# Reading an antibody interface on a ferredoxin

The antibody Fv studied here covers a patch of strands and neighboring loops on the ferredoxin subunit of the naphthalene 1,2-dioxygenase system from Pseudomonadota. This surface mixes hydrophobic side chains with histidines, threonines and exposed backbone. All structures and binding outcomes described here come from computation, not measurement.

Target sequence: MVWIKVASAQELSNDEAKTVDVAGYGVALYRIDDEFFATDSMCTHATALLSEGYVEDGCVECPLHQGRFDIRTGKAMCAPVTVDLRTHAVKREGDHIYVLSPAGK

Starting antibody: VH: QVQLQQSGPRLVRPSQTLSLTCAISGDSIRNLFVAWSWIRQSPSRGLEWLGYTLTGYQGINDYAVSVKSRITVNPDTSRNQFTLQLNSVTPEDTALYYCARENLAKKLNPFWYWGQGTLVTVSS VL: QSALTQPASVSGSPGQSITISCTGTSSDVGEYGYISWYQQHPDKAPKVLLYDVSKRPSGVSSRFSGSKSGNTASLTISGLQAEDQADYHCSSETEERNYVFGGGTKLTVL

The predicted pose of the binder on its target:
């Protein structure tokens, strides 16, 4: 597994999200209370990017059908979503944000 | 400027595999904000979405229920193109086939870019 | 056997207004359907005319407008012109299916 630099901390404000490229894989990066978290960017219910959704109270709402996920755990919180998101390890070194990806990809 | 250029045979015999290619210029098949789709059109069925591929999300594919048992959509990242394979075709698969690109970055589902279309006839 | 029902044909004279309907279920059109409309001239690929029910892309005339009421979406063309003669398709992305299209409507300008 390899740490990939995906952003600087200054690129996101609290309660913002963006899709970042982790070795060719789309991951949603979130900033919540000055901490960074990551999930798969694709909603588990429909073809929609979660980085385009609404972030509030530690949850992200899918922009298409308003299903909600807990950002820290990936847990699906309400209908129509029933399948959890995969989360990804995140670390911060100074202003640099890294996401852990499988090696060789 | 994004362009989708289609290629492939225009006549296929029943029970064989229909195979079409869509070459992408002005964008990358690895674009994390788009999906790459096949759509067909016939007088009896109108426009019919068949399926898509997404390369940046662990190779996500999804297919219409009506063809799911027979269809494969594969990316070819080295050639910046994607393919349609439809197995075990019958004359009912005769249609004008389009490849198309969908924008995922917004709460939208329109197909903004289409290939030129390939009329495929399935007959003996 | 399209999931979205459109009239097969509509006609109008230059200068008139016409409306094309697109009817489906509550999930395909009603509360959760994101409706798009495509214009297709002969021997051409479809072109986005409206998206998200009523939004016009840059370059699309304000003569084209869209609305939704109940389980029916509508495309209205005002000030009908000869070049509006084309096929018109509605589509939706729904909770239960990825994409569905209407059967298409042939518009004839008299």
């Amino acid at each position: 597994m390899v740490w990939i630099k995906v952003a600087s901390a200054q690129e996101l404000s609290n309660d913002e999200a963006k899709t970042v490229d982790v070795a060719g894989y789309g991951v949603a990066l979130y900033r919540i209370d000055d901490e960074f978290f990551a999930t798969d960017s694709m909603c588990t219910h429909a073809t929609a990017l979660l980085s385009e959704g609404y972030v509030e109270d530690g949850c992200v709402e899918c922009p298409l059908h308003q299903g909600r996920f807990d950002i820290r755990t990936g847990k699906a919180m309400c209908a129509p979503v029933t399948v959890d998101l995969r989360t990804h390890a995140v670390k911060r070194e100074g202003d640099h944000i890294y996401v852990l990806s499988p090696a060789g990809k | 400027q994004v362009q989708l250029q289609q290629s492939g045979p225009r006549l296929v015999r029943p029970s064989q595999t229909l195979s079409l290619t869509c070459a992408i210029s002005g964008d990358s098949i690895r674009n994390l904000f788009v999906a790459w789709s096949w759509i067909r059109q016939s007088p009896s069925r109108g426009l019919e979405w068949l399926g898509y591929t997404l390369t940046g999300y662990q190779g996500i594919n999804d297919y219409a229920v009506s063809v799911k048992s027979r269809i494969t959509v594969n990316p070819d990242t080295s050639r910046n193109q994607f393919t349609l394979q439809l197995n075990s075709v019958t004359p009912e698969d005769t249609a004008l086939y389009y490849c198309a690109r969908e924008n995922l970055a917004k709460k939208l589902n329109p197909f903004w870019y289409w290939g030129q279309g390939t009329l495929v006839t399935v007959s003996s | 056997q399209s999931a979205l029902t459109q009239p097969a044909s509509v006609s109008g004279s230059p200068g008139q207004s016409i409306t094309i309907s697109c009817t489906g279920t509550s999930s395909d059109v009603g509360e959760y359907g994101y409706i798009s409309w495509y214009q297709q001239h002969p021997d051409k690929a479809p072109k986005v005319l409206l998206y998200d029910v009523s939004k016009r892309p840059s370059g699309v005339s304000s003569r084209f407008s869209g609305s939704k009421s109940g389980n029916t979406a509508s495309l209205t063309i005002s000030g009908l012109q000869a070049e509006d003669q084309a096929d018109y398709h509605c589509s939706s992305e729904t909770e239960e299916r990825n994409y569905v299209f209407g059967g298409g409507t042939k518009l004839t300008v008299l």

Residues are numbered sequentially along each chain, not by an antibody numbering scheme. Each round is compared with the baseline, the best design up to that point.

## The third loops and heavy-chain CDR-H2

Neither heavy-chain E102 nor light-chain E96 has a steady contact with the target. What happens when heavy-chain E102Y and light-chain E96G are made together?

Predicted binding is improved, and both mutations enter the baseline. Heavy-chain Y102 grazes target T47, and light-chain G96 grazes target H45. Light-chain R97 now hydrogen-bonds to the backbone of target C43 and rests against target H45, while heavy-chain L54 meets target M42. Removing the acidic side chains may let the loops settle closer, but neither mutation can be credited alone.

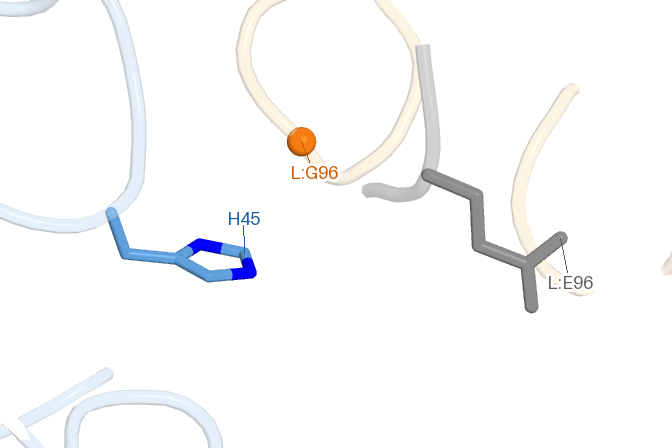
Light-chain E96G is shown beside target H45, with the old side chain in gray, the new residue in orange and the target in blue. Each close-up shows one of several predicted models, with close polar atoms joined by dashes; only those that persist from model to model count as bonds in the text.

Heavy-chain Y57 lies against target G26, M42 and L49, while light-chain R97 bonds to the backbone of target C43 and touches target H45 and A46. How does heavy-chain Y57F fare together with light-chain R97Y?

Computed binding goes down sharply. The complex cannot be modelled reliably, so there are no new contacts to interpret, and this round cannot divide the blame.

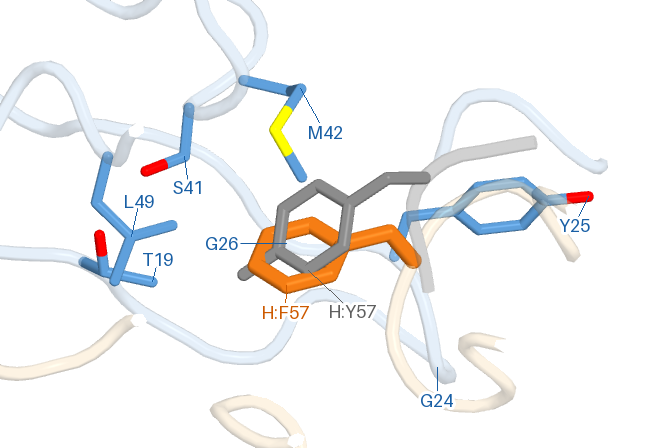
Heavy-chain Y57F is shown among target residues including G26, M42 and L49.

Light-chain E93 hydrogen-bonds to the backbone of target T47 and leans on target L64. What does E93Y do?

The variant is predicted to bind worse. Tyrosine keeps both interactions, although heavy-chain L54 leaves target M42. The local contacts do not explain the loss.

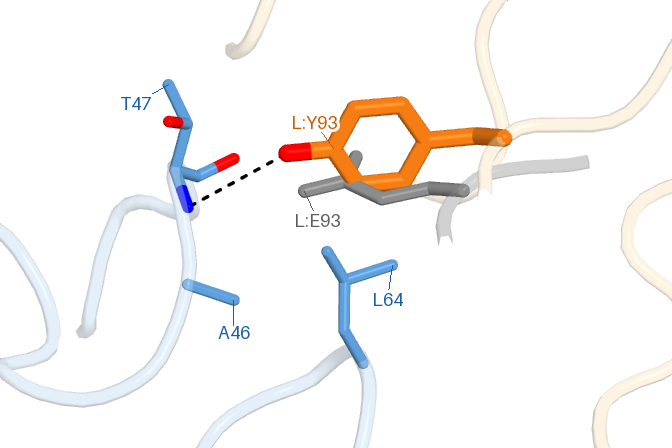
Light-chain E93Y is shown with target A46, T47 and L64.

Heavy-chain P110, in CDR-H3, makes no lasting contact with the target. Does P110G matter?

Predicted binding is essentially unchanged, and the baseline keeps proline. Glycine also stays clear of the target. Heavy-chain Y102 and N109 engage target T47 and heavy-chain L104 reaches target M42, but light-chain E93 loses its hydrogen bond and light-chain R97 leaves target H45. These shifts may cancel out.

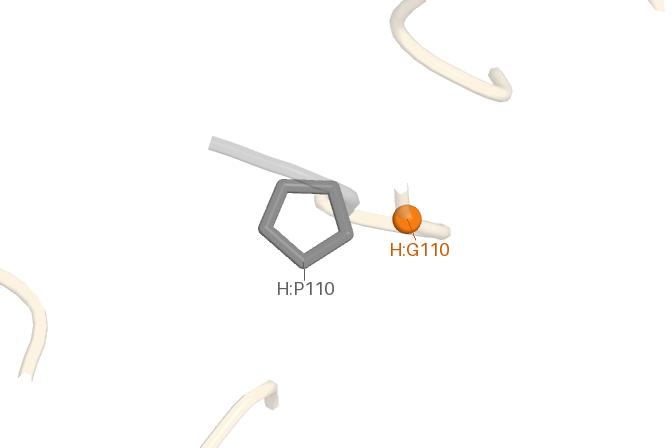
Heavy-chain P110G is shown, with no target residue close enough to draw.

Heavy-chain G56, in CDR-H2, forms a backbone-to-backbone hydrogen bond with G26 on a target strand. What follows from G56Y?

Computed binding goes down. The bond survives, the ring touches target D21 and G24, and some contacts form elsewhere. However, heavy-chain L32 loses target G26, heavy-chain F33 loses target T19, and light-chain E93 loses its hydrogen bond. A side chain here probably nudges CDR-H1 off the strands.

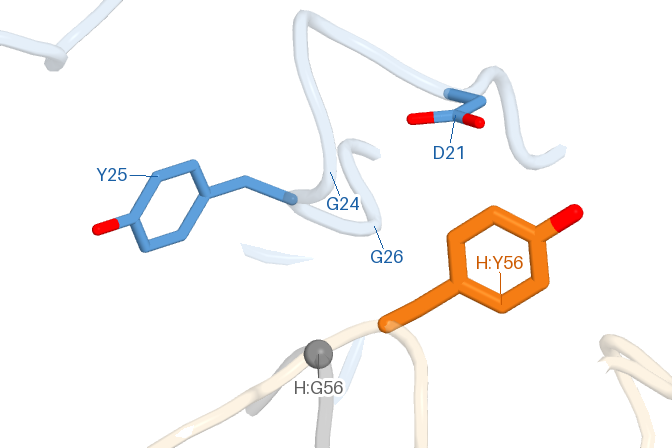
Heavy-chain G56Y is shown with target D21, G24, Y25 and G26.

## Light-chain CDR-L3 and the target's histidine loops

Light-chain R97 reaches the backbone of target C43 and lies along target H45 and A46. What is the effect of R97V?

Predicted binding is reduced. Valine finds no steady partner, presumably because it is short and its side chain cannot donate a hydrogen bond. Heavy-chain L108 gains target L64, but heavy-chain L54 and light-chain E93 each give up an interaction.

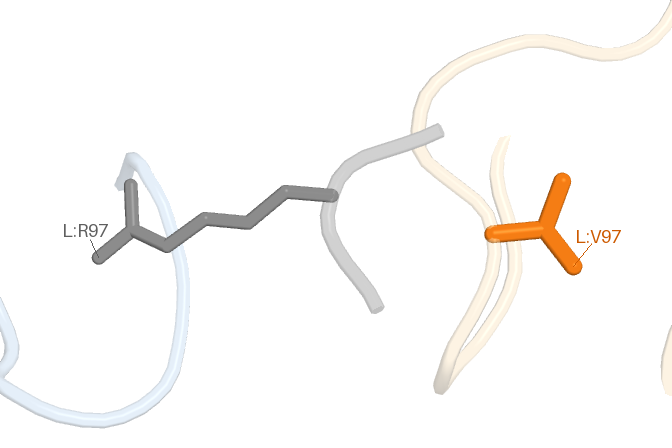
Light-chain R97V is shown with the old binder laid onto the new pose and no target residue near enough to draw.

Light-chain E95 brushes target H45 and H65, and light-chain G96 brushes target H45. How does E95R/G96H compare with the baseline?

The pair is predicted to bind worse. The new arginine only skims target H45, and the histidine has no stable contact. Light-chain Y32 gains a hydrogen bond to target H65, but light-chain R97 slips from target H45 and heavy-chain L54 from target M42. Charge reversal, loss of glycine's flexibility, or both could be responsible.

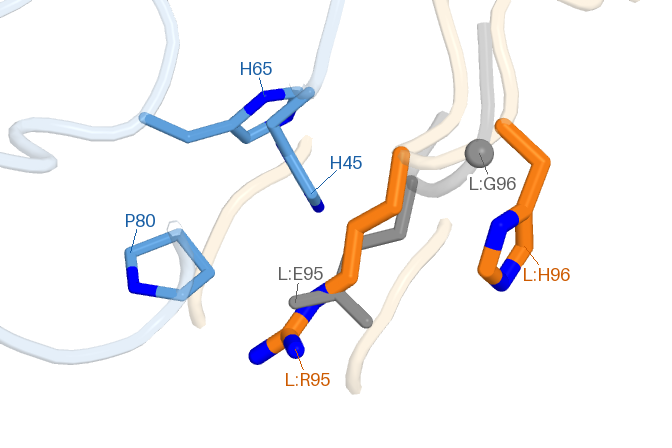
Light-chain E95R/G96H is shown with target H45, H65 and P80.

Light-chain Y99 has no steady contact with the target. What happens with Y99E?

Predicted binding is greatly reduced. Glutamate does not engage the target either, and the other changes are small: heavy-chain L108 gains target L64 and heavy-chain L54 loses target M42. Contacts do not account for so large a drop. The tyrosine may support the loop or the pairing of the chains.

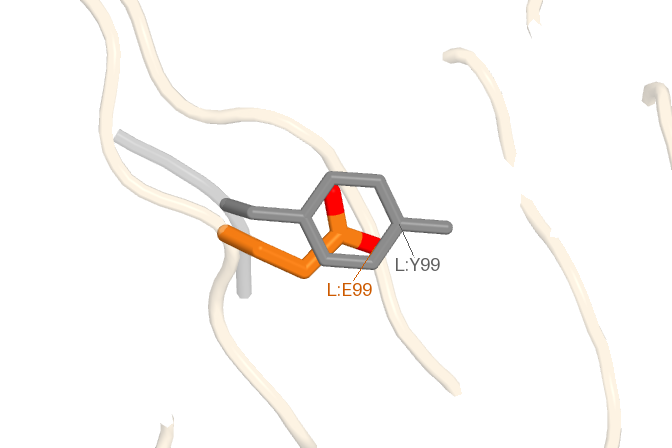
Light-chain Y99E is shown, with no target residue within drawing range.

## The surface around target M42

Heavy-chain Y57 spans target G26, M42 and L49. What does the small, polar replacement Y57S do?

Computed binding goes down. Serine hydrogen-bonds to target S41 but gives up the ring's packing, while light-chain R97 shifts from target H45 to M42. A new polar contact seems unable to repay the loss of hydrophobic cover.

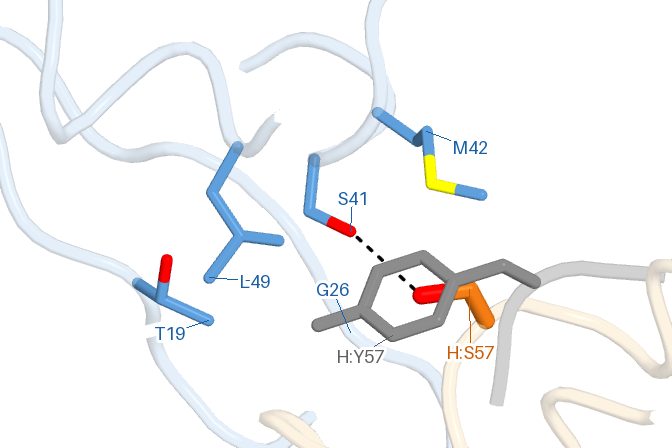
Heavy-chain Y57S is shown with target T19, G26, S41, M42 and L49.

Light-chain R97 holds the backbone of target C43 and touches target H45 and A46. How does R97Y fare on its own?

It is predicted to bind worse. Tyrosine settles on target T47 and makes none of arginine's contacts, suggesting that a ring cannot replace that long hydrogen-bond donor. The drop is smaller than in the earlier pairing with heavy-chain Y57F, which hints that the phenylalanine adds a cost in that combination.

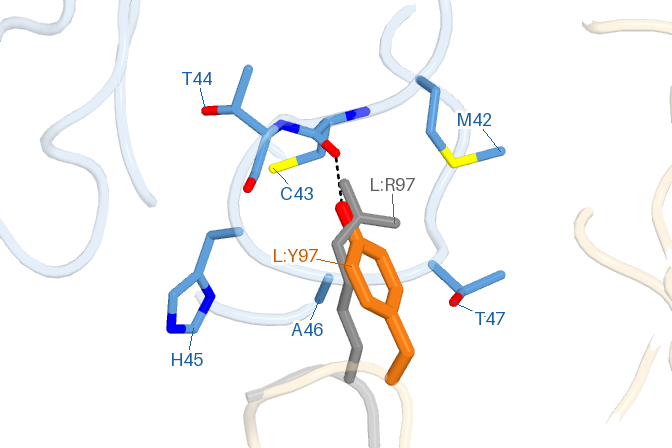
Light-chain R97Y is shown beside the target loop from M42 to T47.

What if heavy-chain Y57, resting on target G26, M42 and L49, becomes long and positively charged through Y57K?

Computed binding goes down steeply. Lysine makes no lasting contact, and heavy-chain G56 and L32 both lose target G26, although light-chain Y32 gains target H45 and P80. A charge probably suits this hydrophobic patch poorly and unsettles the adjacent backbone bond.

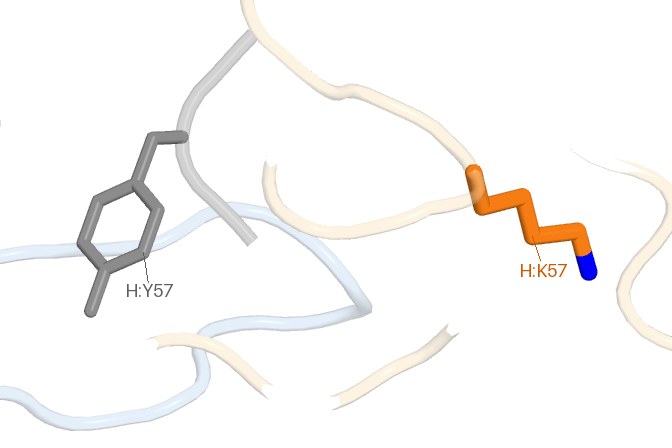
Heavy-chain Y57K is shown with the old binder superimposed on the new pose and no target residue close enough to draw.

In the baseline, heavy-chain Q58 only grazes target Y25. What comes of Q58P?

The variant is predicted to bind better and becomes the baseline. Proline sits against target Y25, and light-chain R97 gains a hydrogen bond to the backbone of target A46, while light-chain E93 loses its bond to target T47. Proline often stacks well on aromatic rings, and it may also stiffen CDR-H2 in a useful shape.

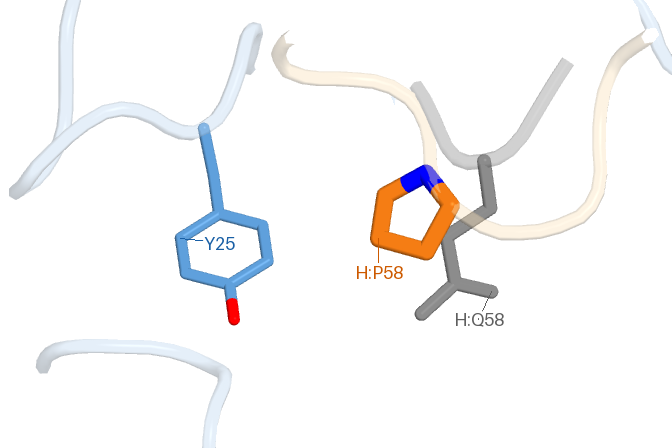
Heavy-chain Q58P is shown beside target Y25.

Heavy-chain I60 presses on target M42. How does the design respond to I60G?

Predicted binding is much reduced. Glycine cannot reach the methionine, light-chain R97 loses its bonds to the backbone of target T44 and A46, and light-chain Y32 leaves target Q66. Isoleucine probably both covers the methionine and helps position that target loop against the light chain.

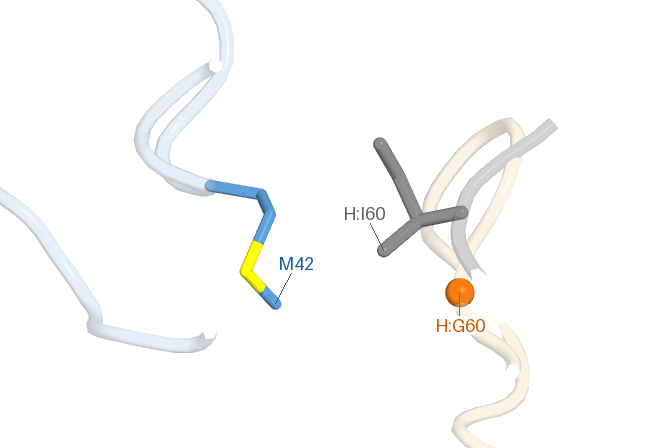
Heavy-chain I60G is shown beside target M42.

## The first loops and their neighbors

Heavy-chain L32, in CDR-H1, lies across target D21 and G26. What does L32T change?

Computed binding goes far down. Threonine makes only glancing contact with target T19 and L49, and new light-chain contacts with target T44 and T47 do not compensate. The shorter, more polar side chain seems unable to fill leucine's place on the strands.

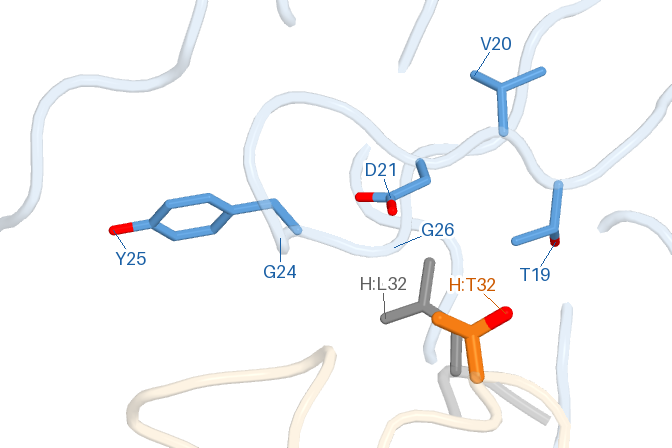
Heavy-chain L32T is shown with target residues including T19, D21 and G26.

Heavy-chain P58 rests on target Y25, while light-chain R97 now bonds to the backbone of target C43, T44 and A46 and touches target A46 and T47. What is the result of heavy-chain P58I with light-chain R97I?

The combination is predicted to bind far worse. Heavy-chain I58 touches target Y25 and P102, whereas light-chain I97 keeps only its packing against target A46. The lost hydrogen bonds are a plausible cause, given the other replacements of this arginine, but the round does not separate the two mutations.

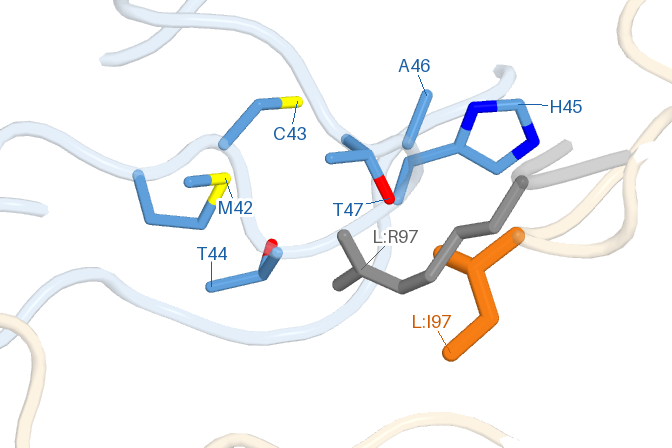
Light-chain R97I is shown along target residues M42 to T47.

Heavy-chain G56 pairs its backbone with that of target G26. How does a flexible, polar side chain fare in G56Q?

Predicted binding is reduced. Glutamine keeps the bond and touches target G24, but heavy-chain L32 loses target G26 and light-chain R97 loses its bond to target A46. Tyrosine here costs the same leucine contact, which points to crowding.

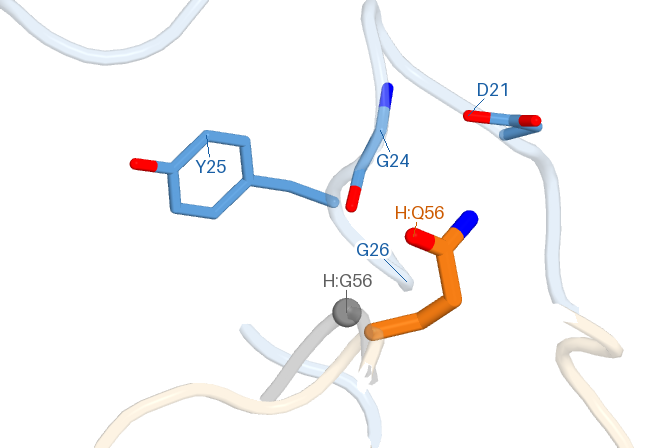
Heavy-chain G56Q is shown with target D21, G24, Y25 and G26.

Light-chain G33, in CDR-L1, has no stable contact with the target. What does G33L bring?

Computed binding goes up, and the mutation joins the baseline. Leucine also stays off the target, but the backbone of light-chain T94 gains a hydrogen bond to target H65. The benefit is probably indirect, perhaps from firmer packing among the light-chain loops.

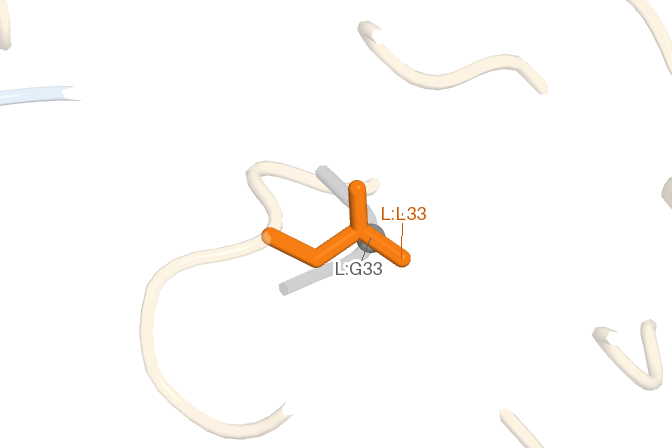
Light-chain G33L is shown, with no target residue near enough to draw.

## The whole interface

The best design carries heavy-chain Q58P/E102Y and light-chain G33L/E96G. It is predicted to bind far better than the start, and its interface is modelled with confidence.

Final antibody: VH: QVQLQQSGPRLVRPSQTLSLTCAISGDSIRNLFVAWSWIRQSPSRGLEWLGYTLTGYPGINDYAVSVKSRITVNPDTSRNQFTLQLNSVTPEDTALYYCARYNLAKKLNPFWYWGQGTLVTVSS VL: QSALTQPASVSGSPGQSITISCTGTSSDVGEYLYISWYQQHPDKAPKVLLYDVSKRPSGVSSRFSGSKSGNTASLTISGLQAEDQADYHCSSETEGRNYVFGGGTKLTVL

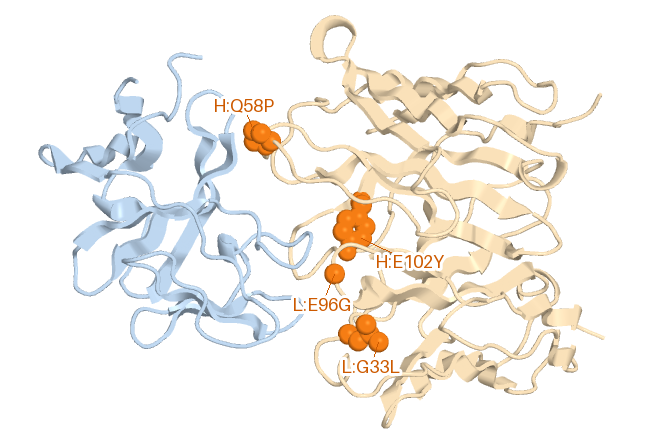
The final complex is shown with the target in pale blue, the binder in pale orange and the side chains that differ from the start as orange spheres.

On the target's strands and nearby hydrophobic patch, the predictions favor close nonpolar packing from the heavy chain. Leucine at 32 covers target D21, Y25 and G26, tyrosine at 57 spans target G26, M42 and L49, proline at 58 meets target Y25, and isoleucine at 60 covers target M42. Glycine at heavy-chain 56 makes its backbone bond without apparent crowding. Heavy-chain F33, Y52 and L104 complete the cover over target T19, T47 and L49, although no round tests them.

At the target loop from C43 to T47, the predictions favor a long hydrogen-bond donor, arginine at light-chain 97, over a branched or aromatic side chain. They also prefer glutamate to tyrosine at light-chain 93. Behind the contact surface, they favor leucine at light-chain 33 and tyrosine at light-chain 99, while heavy-chain Y102 and light-chain G96 are supported only as a pair.

The predictions argue against shrinking or charging the hydrophobic anchors, adding a side chain at heavy-chain 56, and giving up the arginine's hold on the target backbone. A residue without target contacts is not necessarily free to change, and a new contact has to be weighed against what its neighbors lose.